Engineer: What sort of surface does this minibinder cover on its target, an HPt domain-containing protein?

The target sequence is: MANFNGIDFDVGVSNVLGDEALFKEILVMFYQDHYLDGDKLQSAIQEKDIDSVKHIVHTLKGVACSVGAIDLFEATKVFDLAVNDDKREDFDRLFSKLSPEINRVMKGIELLLDVS

The starting binder is: ALEVARIILYTIRNVEASDGKYLLNFAARALAARLRGSRFHDRLKEFAAEIYNAGSEDELRRILARFERFAEEVEAYLESQ

Folding the sequences together gives this model.
Amino acid sequence: MANFNGIDFDVGVSNVLGDEALFKEILVMFYQDHYLDGDKLQSAIQEKDIDSVKHIVHTLKGVACSVGAIDLFEATKVFDLAVNDDKREDFDRLFSKLSPEINRVMKGIELLLDVS
Amino acid sequence: ALEVARIILYTIRNVEASDGKYLLNFAARALAARLRGSRFHDRLKEFAAEIYNAGSEDELRRILARFERFAEEVEAYLESQ
């Protein structure tokens, strides 16, 4: 399957010139760095810590692109635009769309690579 | 092991700055792990941190320009093994 839990393996492997083993290492690093991002983002929104919201969403957008997590990338891109436009009234709704994509990707990595 | 290191180095040198900051960070960390014990290990960890902390595309391009000169040394080392 080219897409597993929201990760396009063909895109991810092509980013590392066909080296599947390297791509799996990158997925482990992605998980280790970001598996708490949903929880951290939820807390930042609740505490109105806009700088943390901006940092988390912007970083996650970039790392999602790097690992071929296309749906996660699109959700973070929409959220990142709202952050840049100071559309704070949209954050709860955008989080409700983003959080499932984070969870889907992280669960997929857990199952595939036994990182939990 | 050394063939994987060559592939990682090639990836770092060929990823565009505009879309590659986080991929480059991951790749530099992976290369550093493969070169543990060599004279390159600590500098690669420094590059990975510089890449991650780059605040602009221009800053990232300057980091990658410095990395290119370093990458030539790493490539020569890998070829000598």

Analyst: A mostly helical one, with hydrophobic side chains alongside acidic ones. Every structure and binding outcome here is a computational prediction, not a measurement. Each mutant is compared with the reference, the best design so far.

Engineer: Binder Arg43, in helix 3, has no steady target contact. Is the interaction likely to be reinforced by R43E?

Analyst: No, likely left as is. Glu43 makes no steady contact either, which probably explains why the reversed charge is tolerated. Only improvements carry forward, so the start remains the reference.

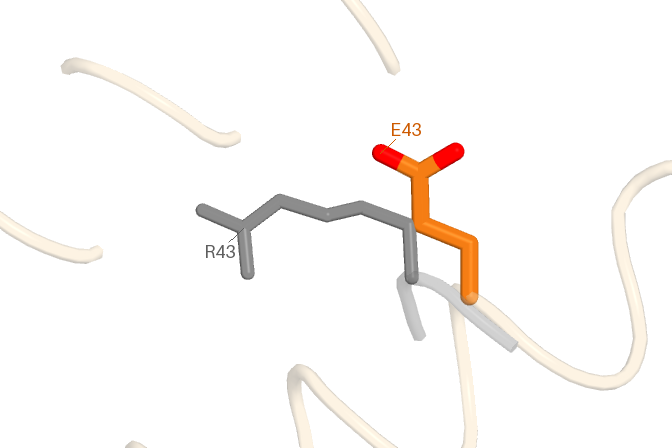
R43E, with no target residue near enough to draw; close-ups show old side chains gray, new ones orange and target residues blue. Dashes in these pictures mark polar contacts in a single prediction; only those that persist from model to model count as bonds in the text.

Engineer: In binder helix 2, Arg29 lies against target Met29 and forms a salt bridge with Asp33, while Arg34 pairs with target Glu25. Say whether R29A/R34Q raises binding.

Analyst: It doesn't; predicted binding falls sharply. No reliable pose emerges. Losing the positive partners of those acids is a plausible cause, though the changes aren't separated here.

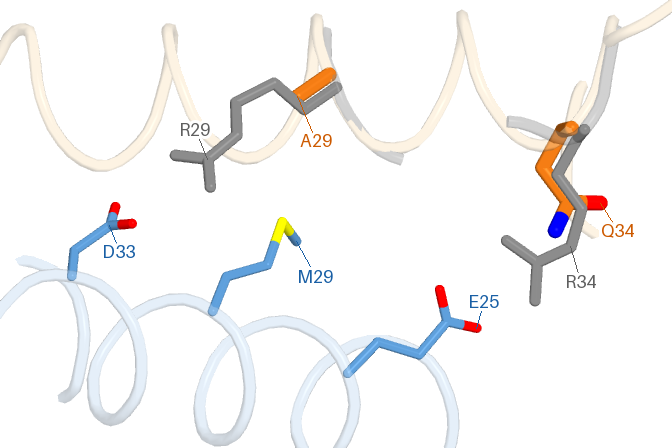
R29A/R34Q laid onto the earlier pose, with target Glu25, Met29 and Asp33.

Engineer: Does R34N alone, replacing the partner of target Glu25, disrupt association?

Analyst: Yes, predicted association is disrupted. Asn34 only grazes Glu25, suggesting that this position needs arginine's reach, its charge or both.

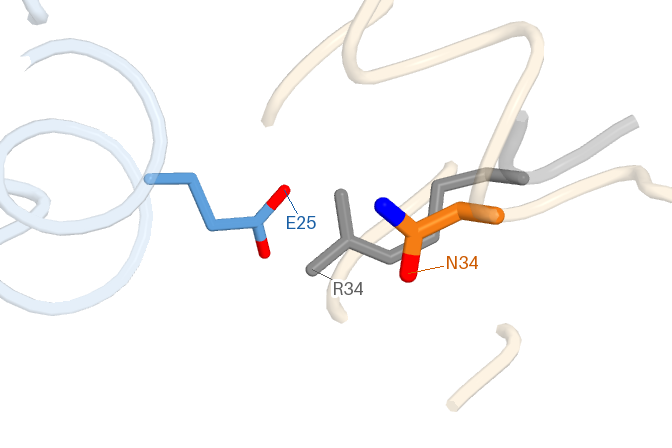
R34N beside target Glu25.

Engineer: Binder Phe26, in helix 2, nestles against target Ile26, Met29, Phe30 and Val63; Ala65, in helix 4, has no steady contact. Is F26T/A65S likely to reinforce the interaction?

Analyst: Yes, likely reinforced, and this becomes the reference. Thr26 keeps only target Ile26 and Met29, and Ser65 stays unengaged. In binder helix 1, Val4 replaces Ile8 against target Leu22, and Ile7 gains target Val16 and Leu17. That repacking may help, but neither change can take the credit alone.

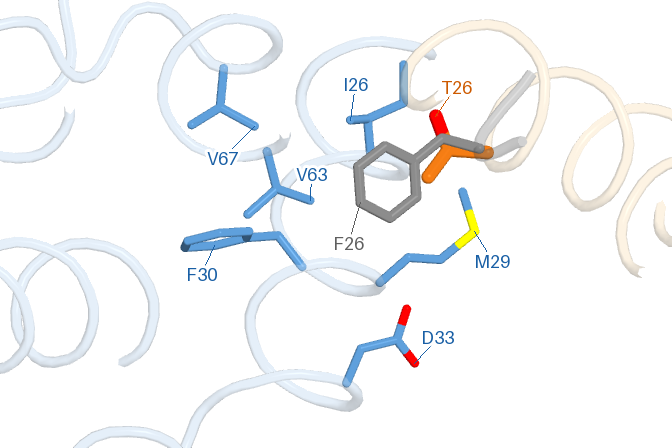
F26T with target Ile26, Met29, Phe30 and Val63.

Engineer: Binder Ala27, in helix 2, has no lasting contact. Say whether A27M raises binding.

Analyst: It does in the prediction, so Met27 joins the reference. It reaches target Leu22, probably covering hydrophobic surface that alanine is too short to touch.

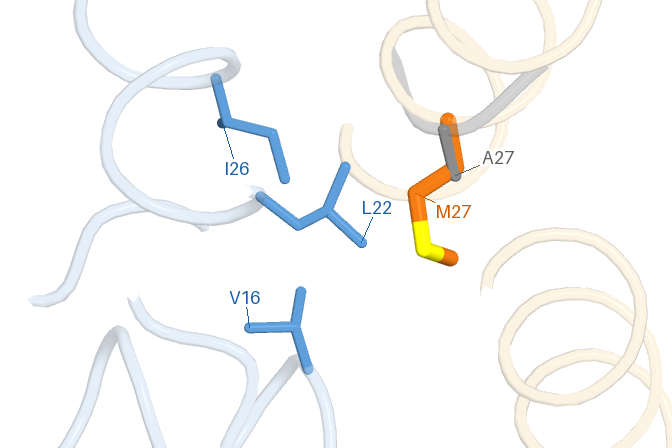
A27M with target Val16, Leu22 and Ile26.

Engineer: In binder helix 1, Val4 touches target Leu22 and Tyr10 touches target Leu17. Does V4Y/Y10R disrupt association?

Analyst: Yes, modelled association is severely disrupted, with no dependable pose. Tyr4 may be too bulky, or charged Arg10 may suit a leucine neighbour poorly.

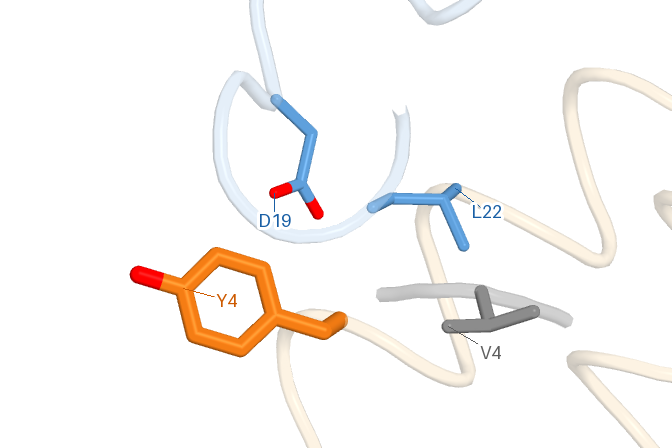
V4Y laid onto the earlier pose, with target Asp19 and Leu22.

Engineer: In that helix, Glu3 sits near the like charge of target Asp19, and Ile7 meets target Val16 and Leu17. Is E3M/I7M likely to reinforce the interaction?

Analyst: No, likely undermined, and badly. Met3 brushes Asp19, while Met7 keeps isoleucine's partners and adds target Asp19 and Leu22. These contacts don't explain the loss.

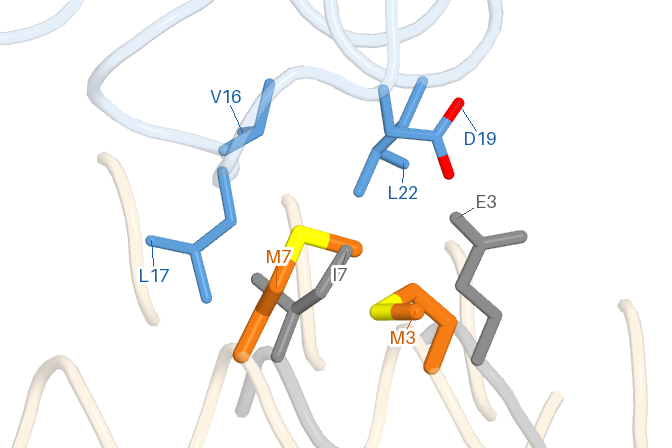
E3M/I7M with target Val16, Leu17, Asp19 and Leu22.

Engineer: Binder Val4 rests on target Leu22, and Tyr52, in helix 3, skims target His34, His55 and Thr59. Say whether V4I/Y52Q raises binding.

Analyst: It doesn't; it greatly lowers computed binding. Ile4 retains Leu22 and binder Met27 gains target Ile26, but Gln52 has no steady contact. Either the lost ring or the extra bulk at position 4 could be responsible.

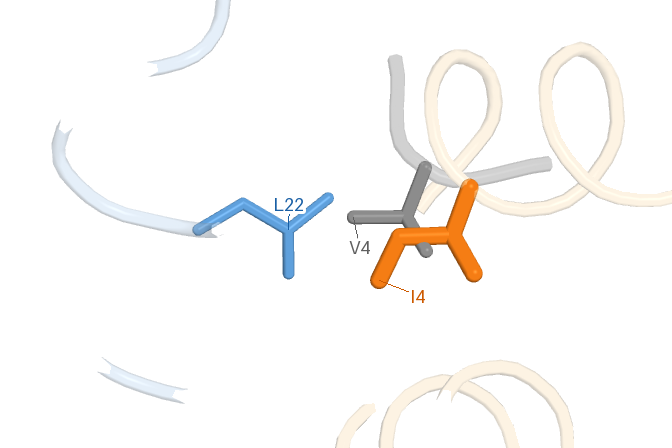
V4I beside target Leu22.

Engineer: Binder Thr26 contacts target Ile26 and Met29. Does the reversion T26F disrupt association?

Analyst: No, predicted association is promoted, giving a new reference that retains Met27 and Ser65. Phe26 regains target Phe30 and Val63, and binder Leu23 adds a backbone hydrogen bond to target Ser66. The ring probably fills this hydrophobic patch better, at least in this background. The earlier gain with threonine comes together with A65S and without Met27, so it doesn't establish a preference for threonine.

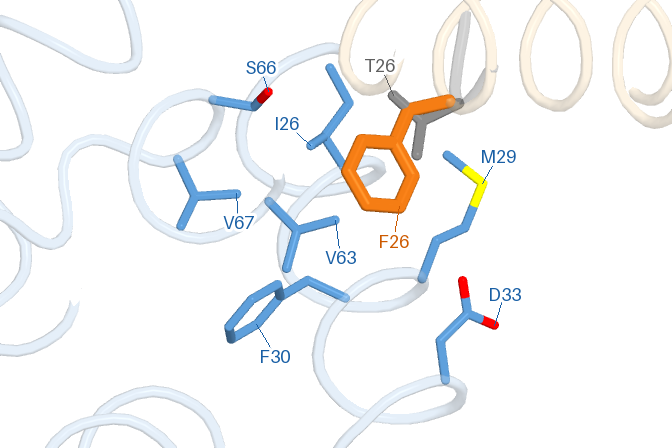
T26F with target Ile26, Met29, Phe30, Val63 and Ser66.

Engineer: Binder Tyr22, in helix 2, lies over target Thr59, Gly62 and Val63. Is Y22E likely to reinforce the interaction?

Analyst: No, likely undermined by a wide margin. Glu22 keeps only Val63, and other contacts rearrange: binder Val4 leaves target Leu22, for example, and Leu23 leaves target Asn15. A carboxylate is probably a poor substitute for a ring on the flat surface that glycine exposes.

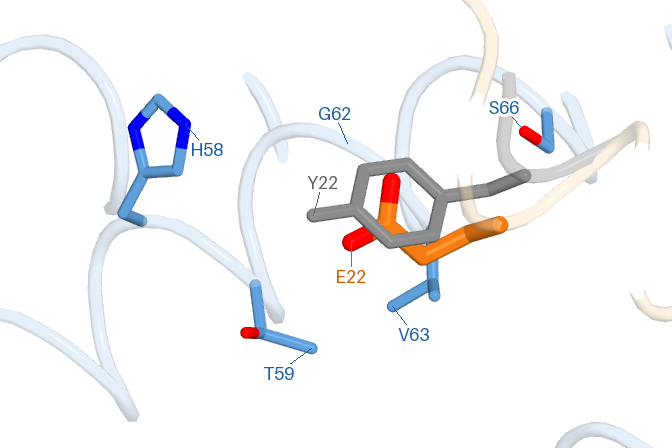
Y22E with target Thr59, Gly62 and Val63.

Engineer: Binder Ala17, in helix 2, makes no steady contact. Say whether A17P raises binding.

Analyst: It doesn't; expected binding is flat. Pro17 doesn't engage the target either. Proline often breaks helices, but seems tolerated here.

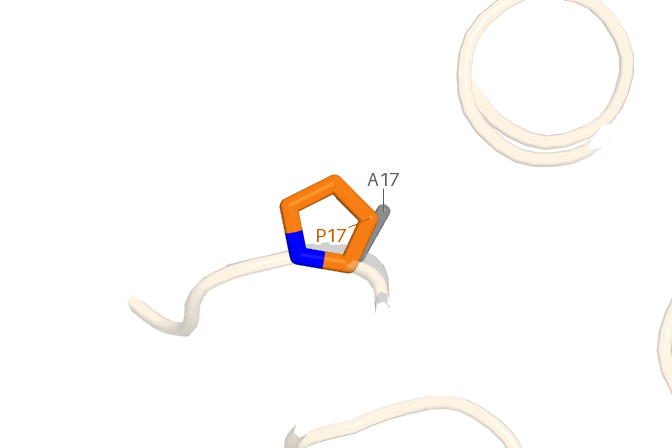
A17P, with no target residue near enough to draw.

Engineer: Binder Leu23, in helix 2, touches target Asn15 and has that backbone bond to Ser66. Does L23N disrupt association?

Analyst: Yes, predicted association suffers heavily. Asn23 hydrogen-bonds to Ser66, but the pose shifts. Despite new contacts elsewhere, binder Tyr22 loses target Gly62 and Val63, and Val4 loses target Leu22. A short polar side chain may be unable to keep the helix seated.

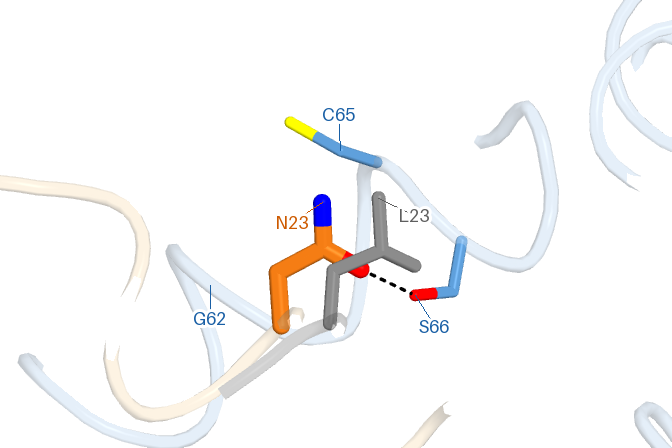
L23N, with the old binder laid onto the new pose, beside target Gly62, Cys65 and Ser66.

Engineer: Back at binder Tyr22, over target Thr59, Gly62 and Val63, is Y22F likely to reinforce the interaction?

Analyst: No, likely left as is. Phe22 keeps the same partners, so the hydroxyl appears dispensable.

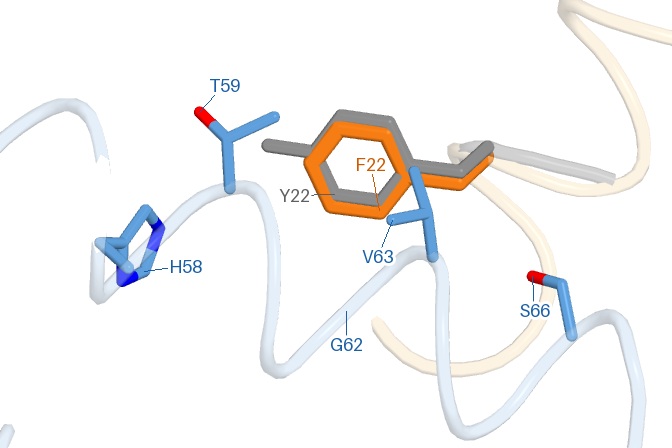
Y22F with target Thr59, Gly62 and Val63.

Engineer: Say whether L23R, replacing the binder leucine next to target Asn15 and Ser66, raises binding.

Analyst: It doesn't; modelled binding is about level. Arg23 lies against both residues. Its long hydrocarbon stem may stand in for leucine in a way that asparagine cannot.

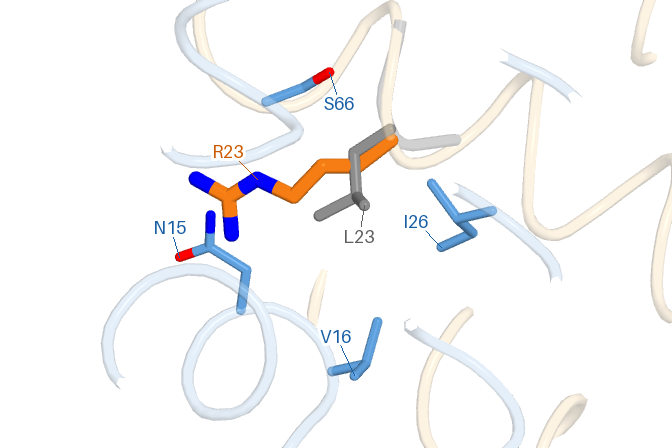
L23R with target Asn15, Val16, Ile26 and Ser66.

Engineer: Binder Arg29 touches target Met29 and pairs with Asp33, while Tyr52 now rests on target Thr59. Does R29Q/Y52D disrupt association?

Analyst: Yes, computed association is strongly disrupted. Gln29 keeps Met29 but loses the salt bridge, and Asp52 has no steady contact. Either loss could matter, since neither position is changed alone.

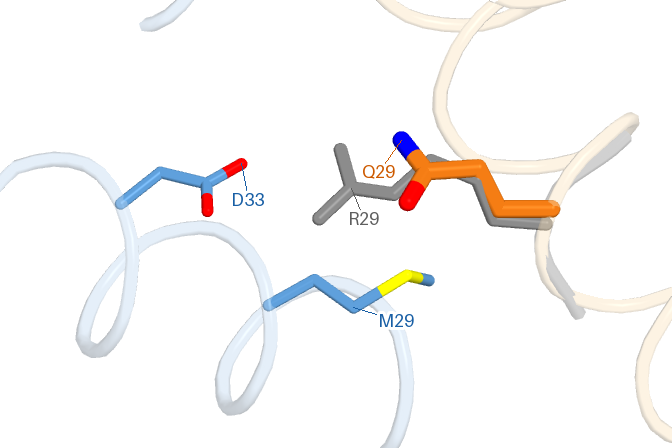
R29Q with target Met29 and Asp33.

Engineer: Binder Glu3 just grazes target Asp19. Is E3Q likely to reinforce the interaction?

Analyst: No, likely about unchanged. Gln3 removes the like charge and hydrogen-bonds to Asp19, but that bond may offer little over bonding to water.

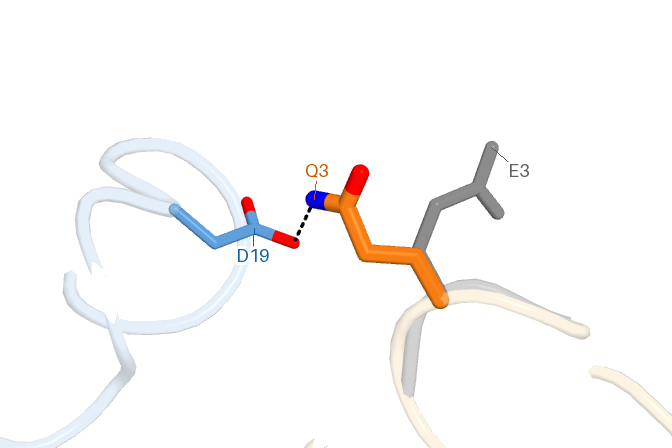
E3Q beside target Asp19.

Engineer: Binder Leu23 meets target Asn15 and Ser66, and Arg34 pairs with target Glu25. Say whether L23M/R34M raises binding.

Analyst: It doesn't; it lowers predicted binding. Met23 contacts target Ile26 and Ser66, while Met34 scarcely reaches Glu25. The lost salt bridge would fit the R34N result, though Met23 may contribute.

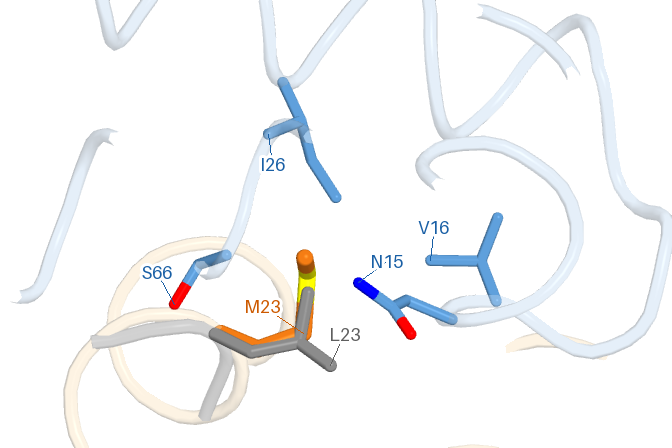
L23M with target Asn15, Val16, Ile26 and Ser66.

Engineer: Does Y22H, replacing the binder tyrosine over target Thr59, Gly62 and Val63, disrupt association?

Analyst: No, predicted association is essentially unaffected. His22 gives up Thr59 but still covers Gly62 and Val63. Alongside the phenylalanine and glutamate results, this suggests that a flat ring is what counts.

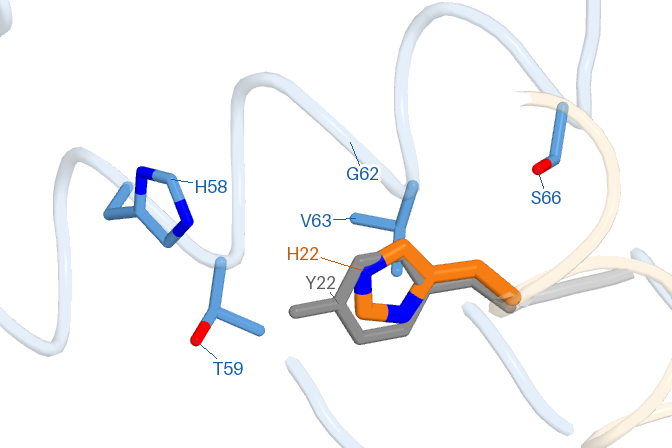
Y22H with target Thr59, Gly62 and Val63.

Engineer: Which design is best overall?

Analyst: The one carrying A27M/A65S, with Phe26 restored. Its interface is confidently modelled, and its predicted binding is far better than the start's.

Its sequence is: ALEVARIILYTIRNVEASDGKYLLNFMARALAARLRGSRFHDRLKEFAAEIYNAGSEDELRRILSRFERFAEEVEAYLESQ

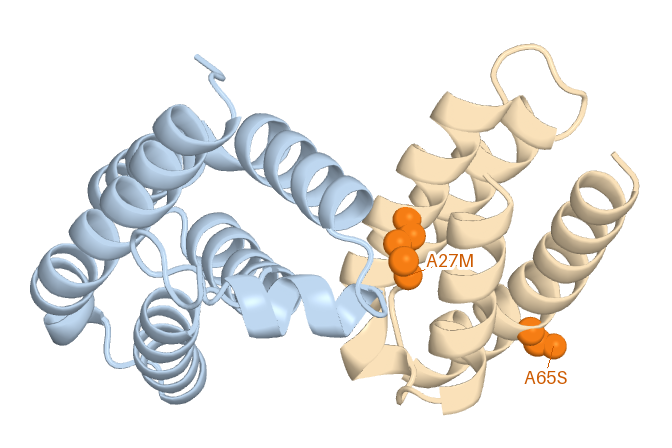
The final complex, with the target pale blue, the binder pale orange and side chains that differ from the start as orange spheres.

Engineer: What does this target want from a binder?

Analyst: The predictions favor hydrophobic packing from binder helix 2: an aromatic ring at 22 over target Gly62 and Val63, phenylalanine at 26 against target Ile26, Met29, Phe30 and Val63, and methionine at 27 reaching target Leu22. Binder position 23 accepts leucine or arginine beside target Asn15 and Ser66.

They also favor binder Arg34 opposite target Glu25. On the evidence of paired changes only, they support keeping binder Arg29 opposite target Asp33, Tyr52 by target Thr59, and Val4, Ile7 and Tyr10 along target Val16, Leu17 and Leu22. They argue against glutamate at binder position 22, asparagine at 23, and neutral replacements for the arginines facing the target's acids.